How does a binder grip a surface built largely from small side chains? This site, on a bacterial nuclear transport factor 2 family protein, offers a helix rich in alanine and serine, beside strands that mix hydrophobic, polar and charged groups. A nanobody has to cover the nonpolar patches while finding partners for the polar groups it takes away from water.

The target sequence is: MASLKEAIEDLFNNRLLTAEEAVDRHFAPTFRQRVNGSWIDRASFLAAIVSLRASVDRVEVTVLDELSEGSRYAERHLIDLSKRDGKQLRQEVYVFAQRADDGRFGQIEETTLALGA

The starting nanobody is: QVQLQESGGGLVQPGSSLRLSCAASGFTFSDYYMHWVRQAPGKGPEWVSIIETDPSKTNYATSVKGRFSISRDNPSKTLYLQMNSLRPEDSAVYYCARNNPDATNTDLEELLDYRGQGTQVTVSS

Predicted starting complex, target first:
Amino acid sequence: MASLKEAIEDLFNNRLLTAEEAVDRHFAPTFRQRVNGSWIDRASFLAAIVSLRASVDRVEVTVLDELSEGSRYAERHLIDLSKRDGKQLRQEVYVFAQRADDGRFGQIEETTLALGA
Amino acid sequence: QVQLQESGGGLVQPGSSLRLSCAASGFTFSDYYMHWVRQAPGKGPEWVSIIETDPSKTNYATSVKGRFSISRDNPSKTLYLQMNSLRPEDSAVYYCARNNPDATNTDLEELLDYRGQGTQVTVSS
Repeated sequence: MASLKEAIEDLFNNRLLTAEEAVDRHFAPTFRQRVNGSWIDRASFLAAIVSLRASVDRVEVTVLDELSEGSRYAERHLIDLSKRDGKQLRQEVYVFAQRADDGRFGQIEETTLALGA
Repeated sequence: QVQLQESGGGLVQPGSSLRLSCAASGFTFSDYYMHWVRQAPGKGPEWVSIIETDPSKTNYATSVKGRFSISRDNPSKTLYLQMNSLRPEDSAVYYCARNNPDATNTDLEELLDYRGQGTQVTVSS
């Protein structure tokens, strides 16, 4: 099944997909995400992706560490965001994830560190 | 100055309907995605609905889908929330909020840059 990097690239870089199609491809129906201590459900996650696609033009994900064991997945990566207004932002992201039985992500917990300002 | 002013809340019985309005000024309303969020006493903010610049593109929290309808009138710079089949758990202060073009992640508080003072909705038997 797809890596988190591949999922993120479909969420932001694949202009042939709607936000809903990209989310349906990579995230299970019961998906939940915890971002910096706060949980959101799948509907809220989709709304957040819709919102971010309004201002993010493209992302580049550089995987720094990656581990898999059974349905458990972990990734540390850098993400470079190119905004539609020309701004460039960089974050370091730490992720623990659980895959659903079909290989899509069922749960993600993450923390982000802004790099530069 | 960005300003958002909500109105239309009130005290109603379960099963009632209410229509909330949000008057926007100080920015080009038609260029922004807009949200409704709500906050019950002692709880954190809960996202309710989003509408894109194309008004036909909308999304809803699972708890309100099928009962609430978000809409916008770009010429009058007004956002609406039609709330049907209200339940006691819908009781909250409802805020109109502007989508933050500078957001970098899916954290709800980062996704929004301005909200109004809110309008109270109380559903009680």

Residues are numbered sequentially along each chain, without an antibody numbering scheme. All structures and binding outcomes here come from computation rather than measurement.

At the start, binder Tyr33, Trp47, Ile50 and Glu52 lie along the target helix. The CDR3 loop touches that helix too, and reaches across to target Gln33, Lys83, Lys87 and Gln91. This design is the current lead until a mutant improves on it.

## Tryptophan at 103

What happens when A103W puts a large ring into CDR3? Predicted binding is much weaker. The backbone hydrogen bond from binder Ala103 to target Lys83 disappears, and the tryptophan only grazes target Leu52 and Ser55. Binder Leu111 also loses target Leu52, suggesting that the bulk displaces the loop.

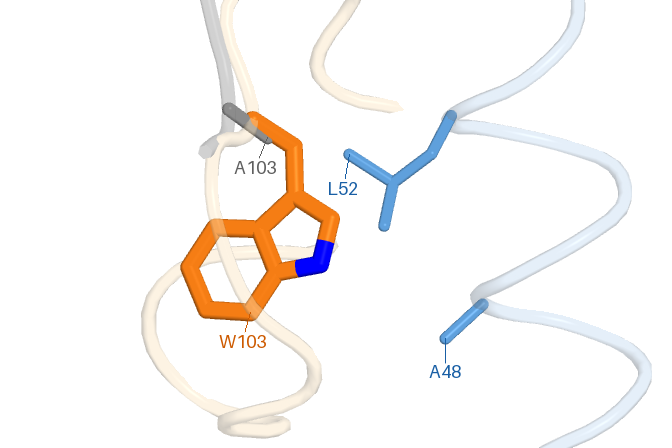
A103W is shown near target Ala48 and Leu52, with the old side chain gray, the new one orange and target residues blue. Here and below, any dashes link polar atoms that lie close in one sampled model; the text goes by what most predictions agree on, which may be fewer bonds.

## Proline at 103, leucine at 106

How do A103P and T106L fare together? The pair is computed to be unfavorable. The proline keeps the backbone bond to target Lys83, and both new residues rest against target Leu52. However, binder Thr106's hydrogen bond to target Gln33 goes, as does its packing with target Phe45 and Ala48. Binder Pro101 and Thr104 lose hydrogen bonds too, and a new salt bridge from binder Asp102 to target Lys83 apparently cannot compensate.

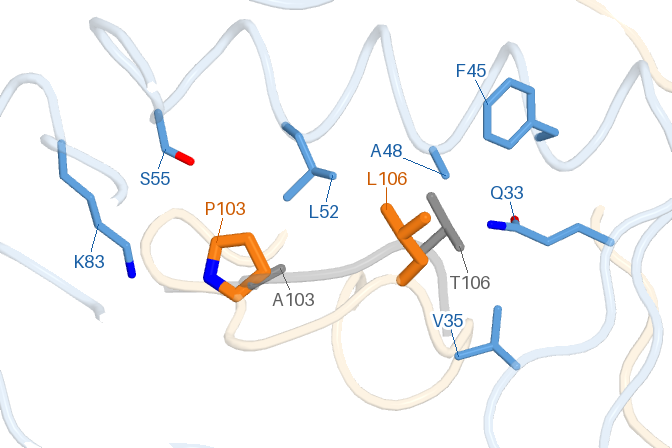
T106L and A103P appear with target Gln33, Val35, Phe45, Ala48, Leu52, Ser55 and Lys83.

## Asparagine at 33, proline at 103

What if A103P comes with Y33N, in CDR1? This mutant has weaker predicted binding. Binder Tyr33 covers target Val50 and Ala54, whereas the shorter asparagine finds no lasting partner. The proline meets target Ser51 and Leu52, but binder Pro101 again loses its backbone bonds to target Ser55 and Lys83. That shared loss hints that proline at 103 reshapes the loop, though neither mutant isolates it.

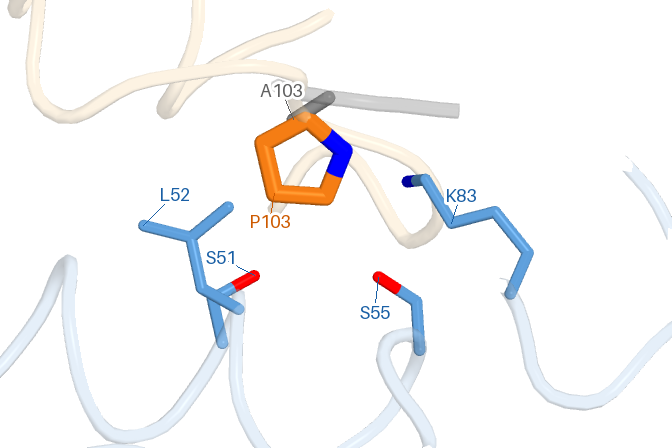
A103P is drawn beside target Ser51, Leu52, Ser55 and Lys83.

## Arginine at 33, valine at 111

Where do Y33R and L111V take the design? They are computed to be strongly unfavorable. The arginine keeps target Ala54 but loses Val50, while the valine, in CDR3, keeps target Ala48 but loses Leu52. Backbone bonds from binder Pro101 to target Ser55 and binder Ala103 to target Lys83 also vanish. Thinner coverage of the helix is a plausible cause.

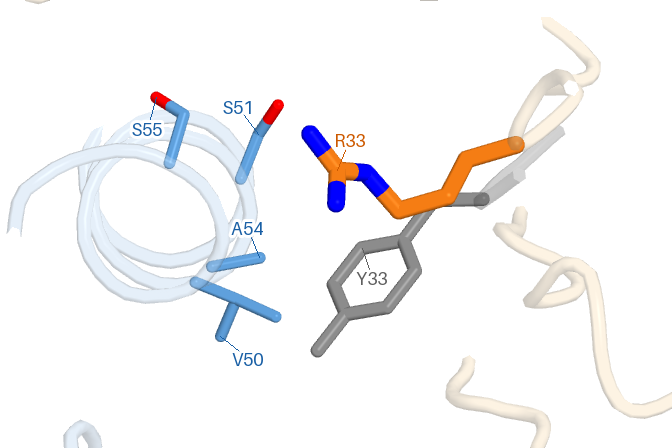
Y33R is shown with target Val50, Ser51, Ala54 and Ser55.

## Arginine at 52, isoleucine at 101

What comes of E52R in CDR2 with P101I in CDR3? Predicted binding is stronger, and this mutant becomes the current lead. Binder Glu52 simply lies against target Val50; arginine does the same and adds a salt bridge to target Glu20, which a negative side chain cannot offer. Binder Ile101 retains the backbone bonds to target Ser55 and Lys83 and adds packing against that serine. Either mutation could contribute.

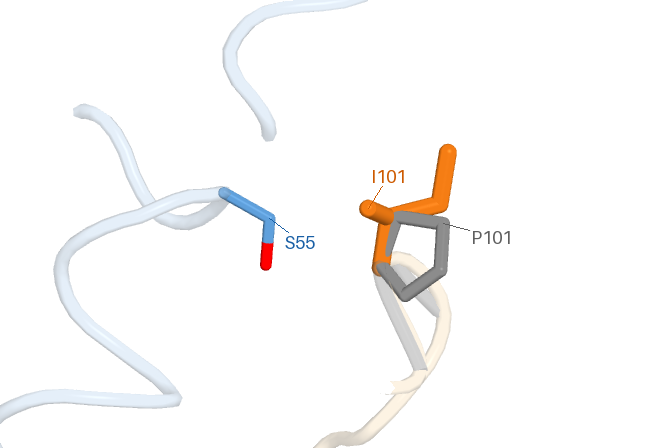
P101I appears next to target Ser55.

## Threonine at 102

Does removing a CDR3 charge with D102T matter? Predicted binding is about the same, so the aspartate stays. Binder Asp102 forms a salt bridge with target Lys87 but also sits near the like charge of target Asp85. Threonine merely brushes target Lys83. Giving up an attraction and a repulsion together may leave the balance unchanged.

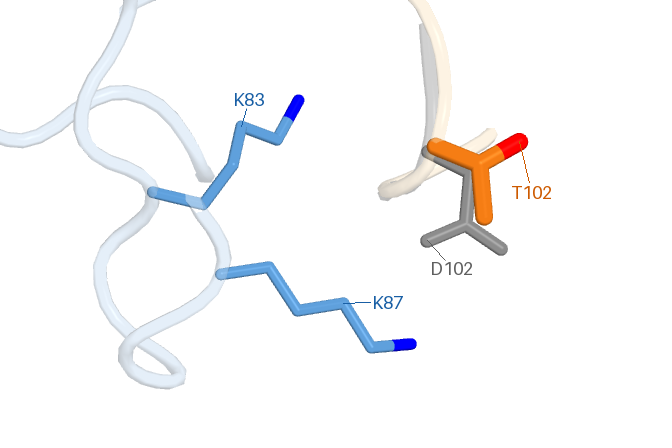
D102T is drawn with target Lys83 and Lys87.

## Leucine at 106, asparagine at 107

What do the neighboring mutations T106L and D107N do? They weaken predicted binding. Leucine preserves the threonine's packing with target Phe45 and Ala48 and adds Leu52, but it has no hydroxyl to bond with target Gln33. Binder position 107 makes only glancing contact before and after. Both mutants carrying T106L lose the Gln33 bond, suggesting that it is worth more than the extra hydrophobic contact.

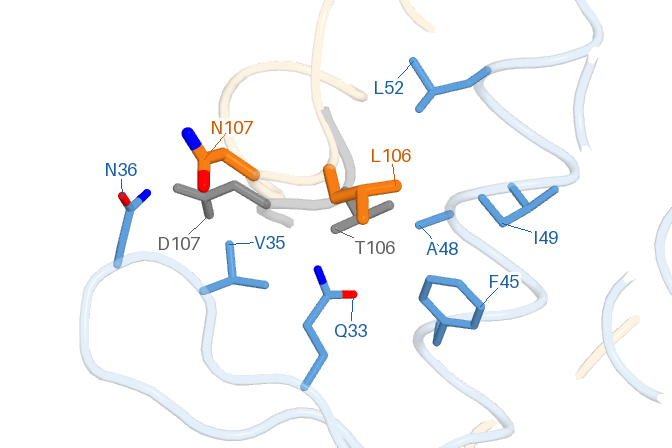
T106L and D107N are shown among target Gln33, Val35, Asn36, Phe45, Ala48, Ile49 and Leu52.

## Aspartate at 99, lysine at 113

How does the design respond to N99D and D113K, at opposite ends of CDR3? The combination is computed to be highly unfavorable. In the current lead, binder Asn99 nestles against target Ser51 and hydrogen-bonds to its side chain and backbone, while binder Asp113 has no stable partner. The mutant cannot be placed reliably on the target, so its contacts are unknown and the blame cannot be divided.

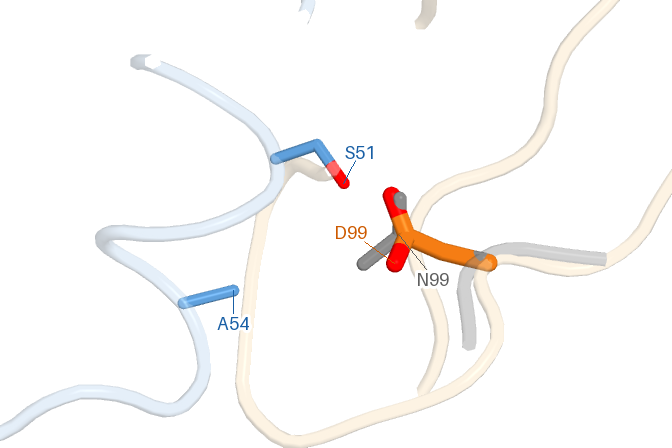
N99D is shown near target Ser51 and Ala54, with the mutant overlaid on the earlier design's pose.

## Alanine at 52

What does R52A do on its own? Predicted binding becomes much weaker. Alanine reaches neither target Glu20 nor Val50, and binder Asn99 loses part of its hold on target Ser51. This isolates the arginine as valuable, although it does not separate the salt bridge from the packing.

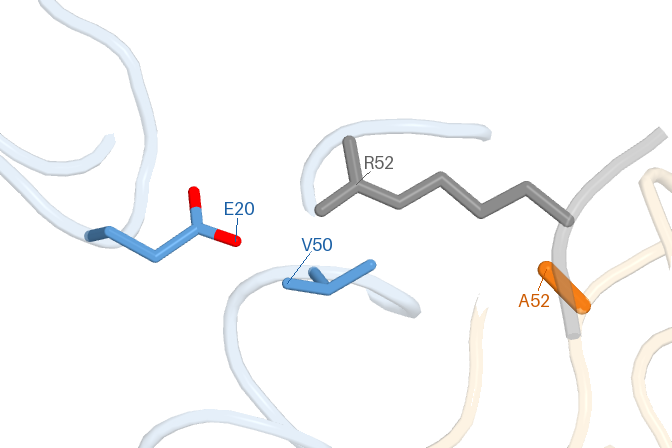
R52A appears with target Glu20 and Val50.

## Lysine at 109

What follows from reversing a CDR3 charge with E109K? The mutation is computed to be favorable and joins the current lead. Binder Glu109 has no persistent contact, whereas lysine donates a hydrogen bond to target Ser38. Elsewhere, binder His35 gains a bond to target Ser51, binder Trp47 reaches target Ala43, and binder Ile50 shifts from target Ser51 to Val50. The benefit may therefore be spread across the interface.

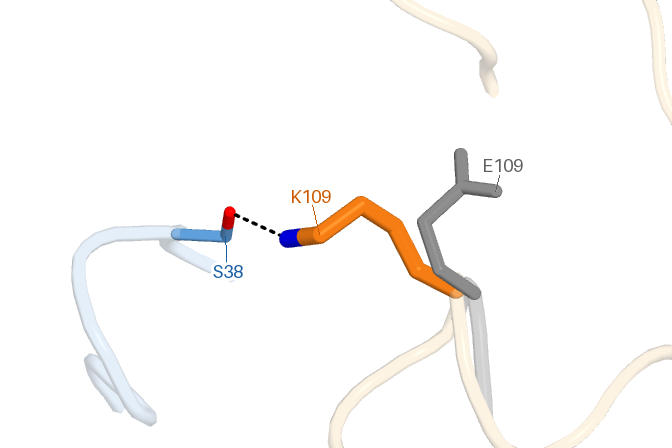
E109K is drawn beside target Ser38.

## Aspartate at 99

And what about N99D alone? Predicted binding is far weaker, again without a trustworthy model of the complex. Aspartate resembles asparagine in shape, but it is charged and cannot donate a hydrogen bond. In this design, losing the amide's bond to the backbone of target Ser51 may be costly.

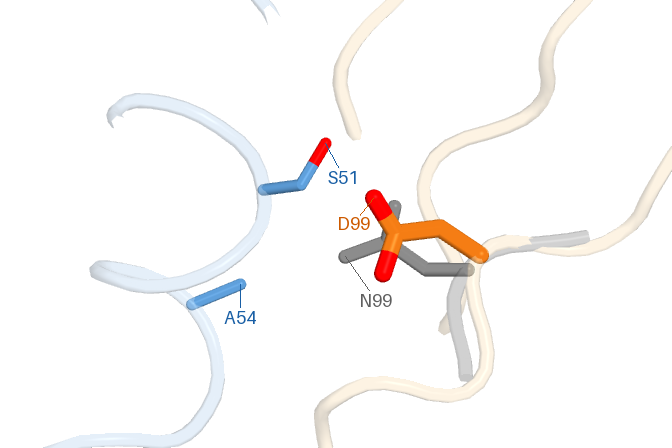
The N99D mutant is superimposed on the earlier design's pose, beside target Ser51 and Ala54.

## Methionine at 107, leucine at 109

What if D107M and K109L replace charges with hydrophobic groups? Predicted binding hardly changes, and the current lead stands. Methionine lies against target Val35 as the aspartate does, while leucine gives up the bond to target Ser38. Hydrogen bonds to target Gln33, Ser55 and Gln91 also go, perhaps offset by new packing and a bond from binder Thr62 to target Asp41. These polar contacts can apparently be traded for others.

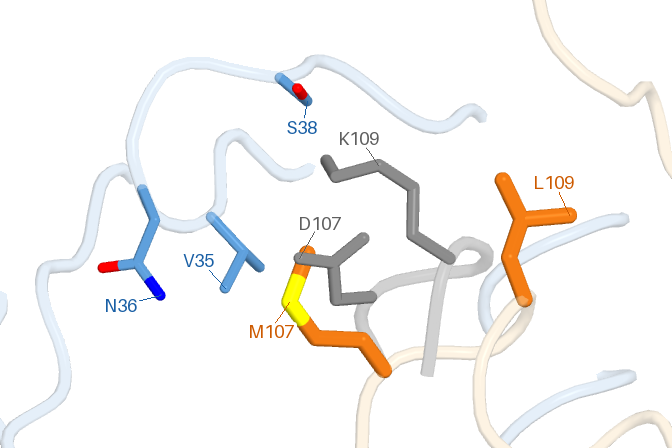
D107M and K109L appear with target Val35, Asn36 and Ser38.

## Asparagine at 111

How does L111N, a polar replacement of similar size, compare? It is computed to be unfavorable. Binder Leu111 spans target Ala48, Ser51 and Leu52, whereas asparagine offers only a hydrogen bond to Ser51. Binder His35 loses its own bond to that serine. Together with the earlier valine mutant, this suggests that the position needs both reach and a nonpolar surface.

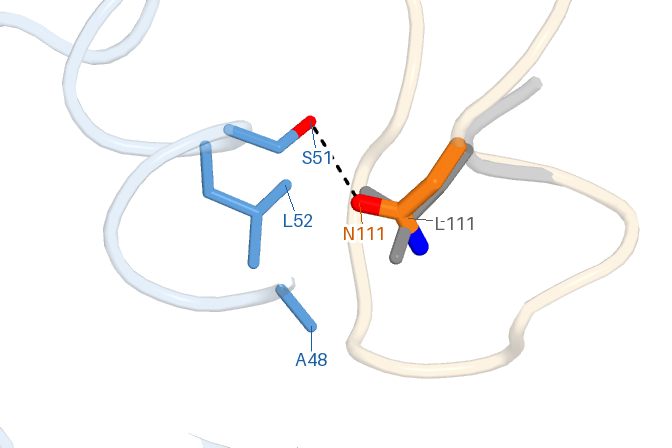
L111N is shown against target Ala48, Ser51 and Leu52.

## Tyrosine at 35, glutamine at 103

What is the effect of H35Y in CDR1 with A103Q? Much weaker predicted binding results. Tyrosine bonds to target Ser51 as histidine does. Glutamine keeps the backbone bond to target Lys83, touches target Leu52 and also bonds to Ser51. Yet binder Asn99 loses all contact with that serine, so the larger side chains may be crowding out an existing partner.

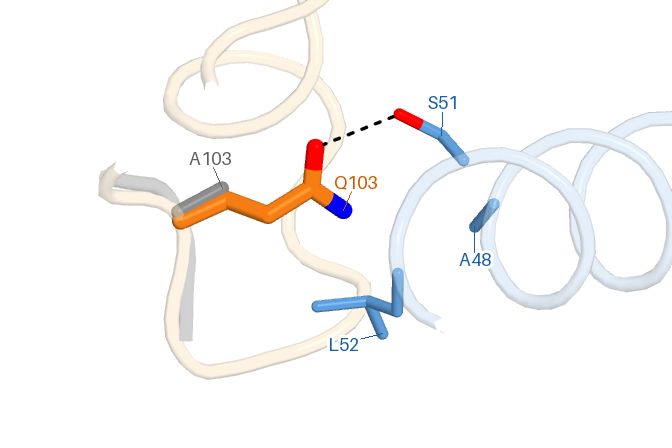
A103Q is drawn with target Ala48, Ser51 and Leu52.

## Proline at 101, lysine at 113

What happens when I101P restores the original proline alongside D113K? Predicted binding is stronger, and both mutations pass into the current lead. The contacts do not explain why: binder position 101 keeps its backbone bonds to target Ser55 and Lys83, and position 113 still has no regular partner. A stiffer loop or a more positive overall charge might contribute.

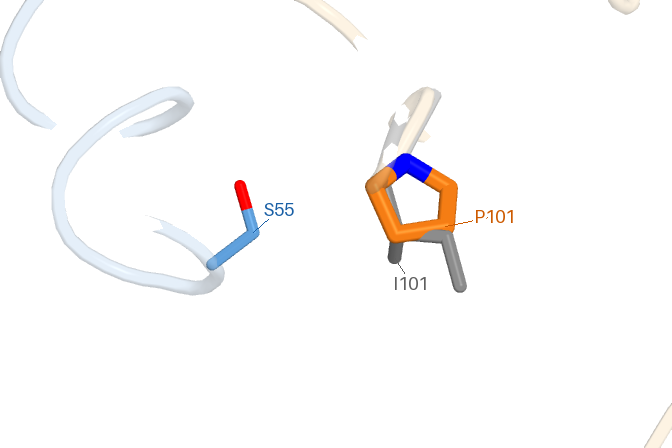
I101P appears beside target Ser55.

## Aspartate at 99, valine at 104

How does N99D behave on this background, paired with T104V? Predicted binding is essentially unchanged, and neither mutation is kept. Binder Asp99 holds the side chain of target Ser51, though the backbone bond is gone. Valine, like threonine, fits against target Leu81 and Leu89, and it exchanges a hydrogen bond to target Gln91 for packing. Either the valine or the altered background may make the aspartate tolerable, so its cost seems to depend on context.

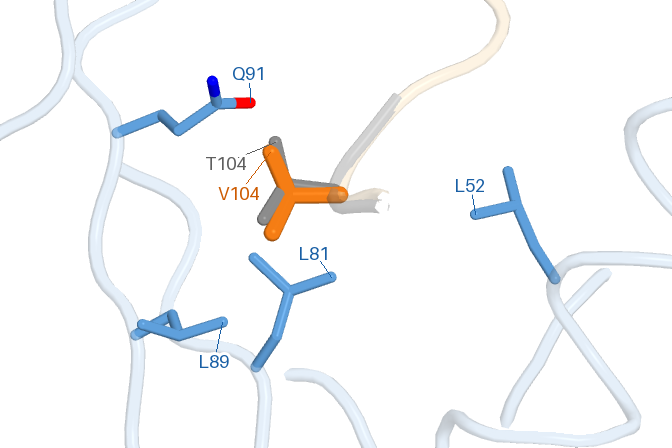
T104V is shown among target Leu52, Leu81, Leu89 and Gln91.

## What this target wants

The best design carries E52R, E109K and D113K. Its predicted binding is much stronger than that of the starting nanobody, and its interface is modelled with confidence.

Its sequence is: QVQLQESGGGLVQPGSSLRLSCAASGFTFSDYYMHWVRQAPGKGPEWVSIIRTDPSKTNYATSVKGRFSISRDNPSKTLYLQMNSLRPEDSAVYYCARNNPDATNTDLKELLKYRGQGTQVTVSS

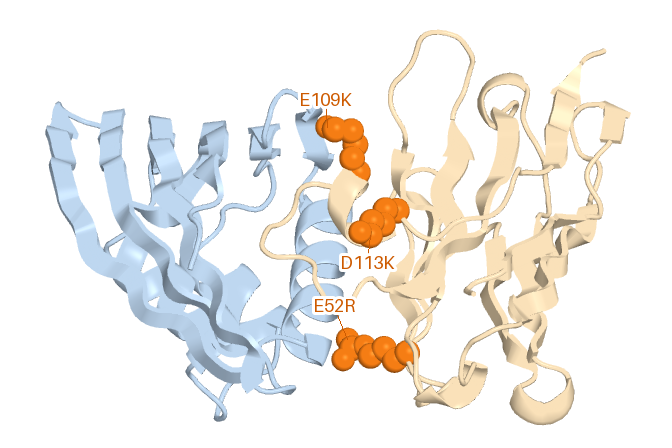
The whole final complex shows the target in pale blue and the binder in pale orange, with side chains that differ from the start as orange spheres.

Along the target helix, the predictions favor broad nonpolar coverage: binder Tyr33 over target Val50 and Ala54, binder Trp47 over target Ala43, Ser44 and Ala47, and binder Leu111 over target Ala48 and Leu52. Target Ser51 is best served by binder His35 and the neutral amide of Asn99. Within CDR3, they favor a small residue at 103, backbone bonds from 101 and 103 to target Lys83, and a threonine at 106 that both packs and bonds to target Gln33.

They also favor a long, positive side chain at binder position 52, facing target Glu20, and lysine over glutamate at 109, near target Ser38. Binder positions 102, 104 and 107 appear more forgiving. The changes to avoid, by these predictions, are bulk at 103, shorter or more polar side chains at 33 and 111, crowding around target Ser51 and, in most backgrounds tried, a negative charge at binder position 99.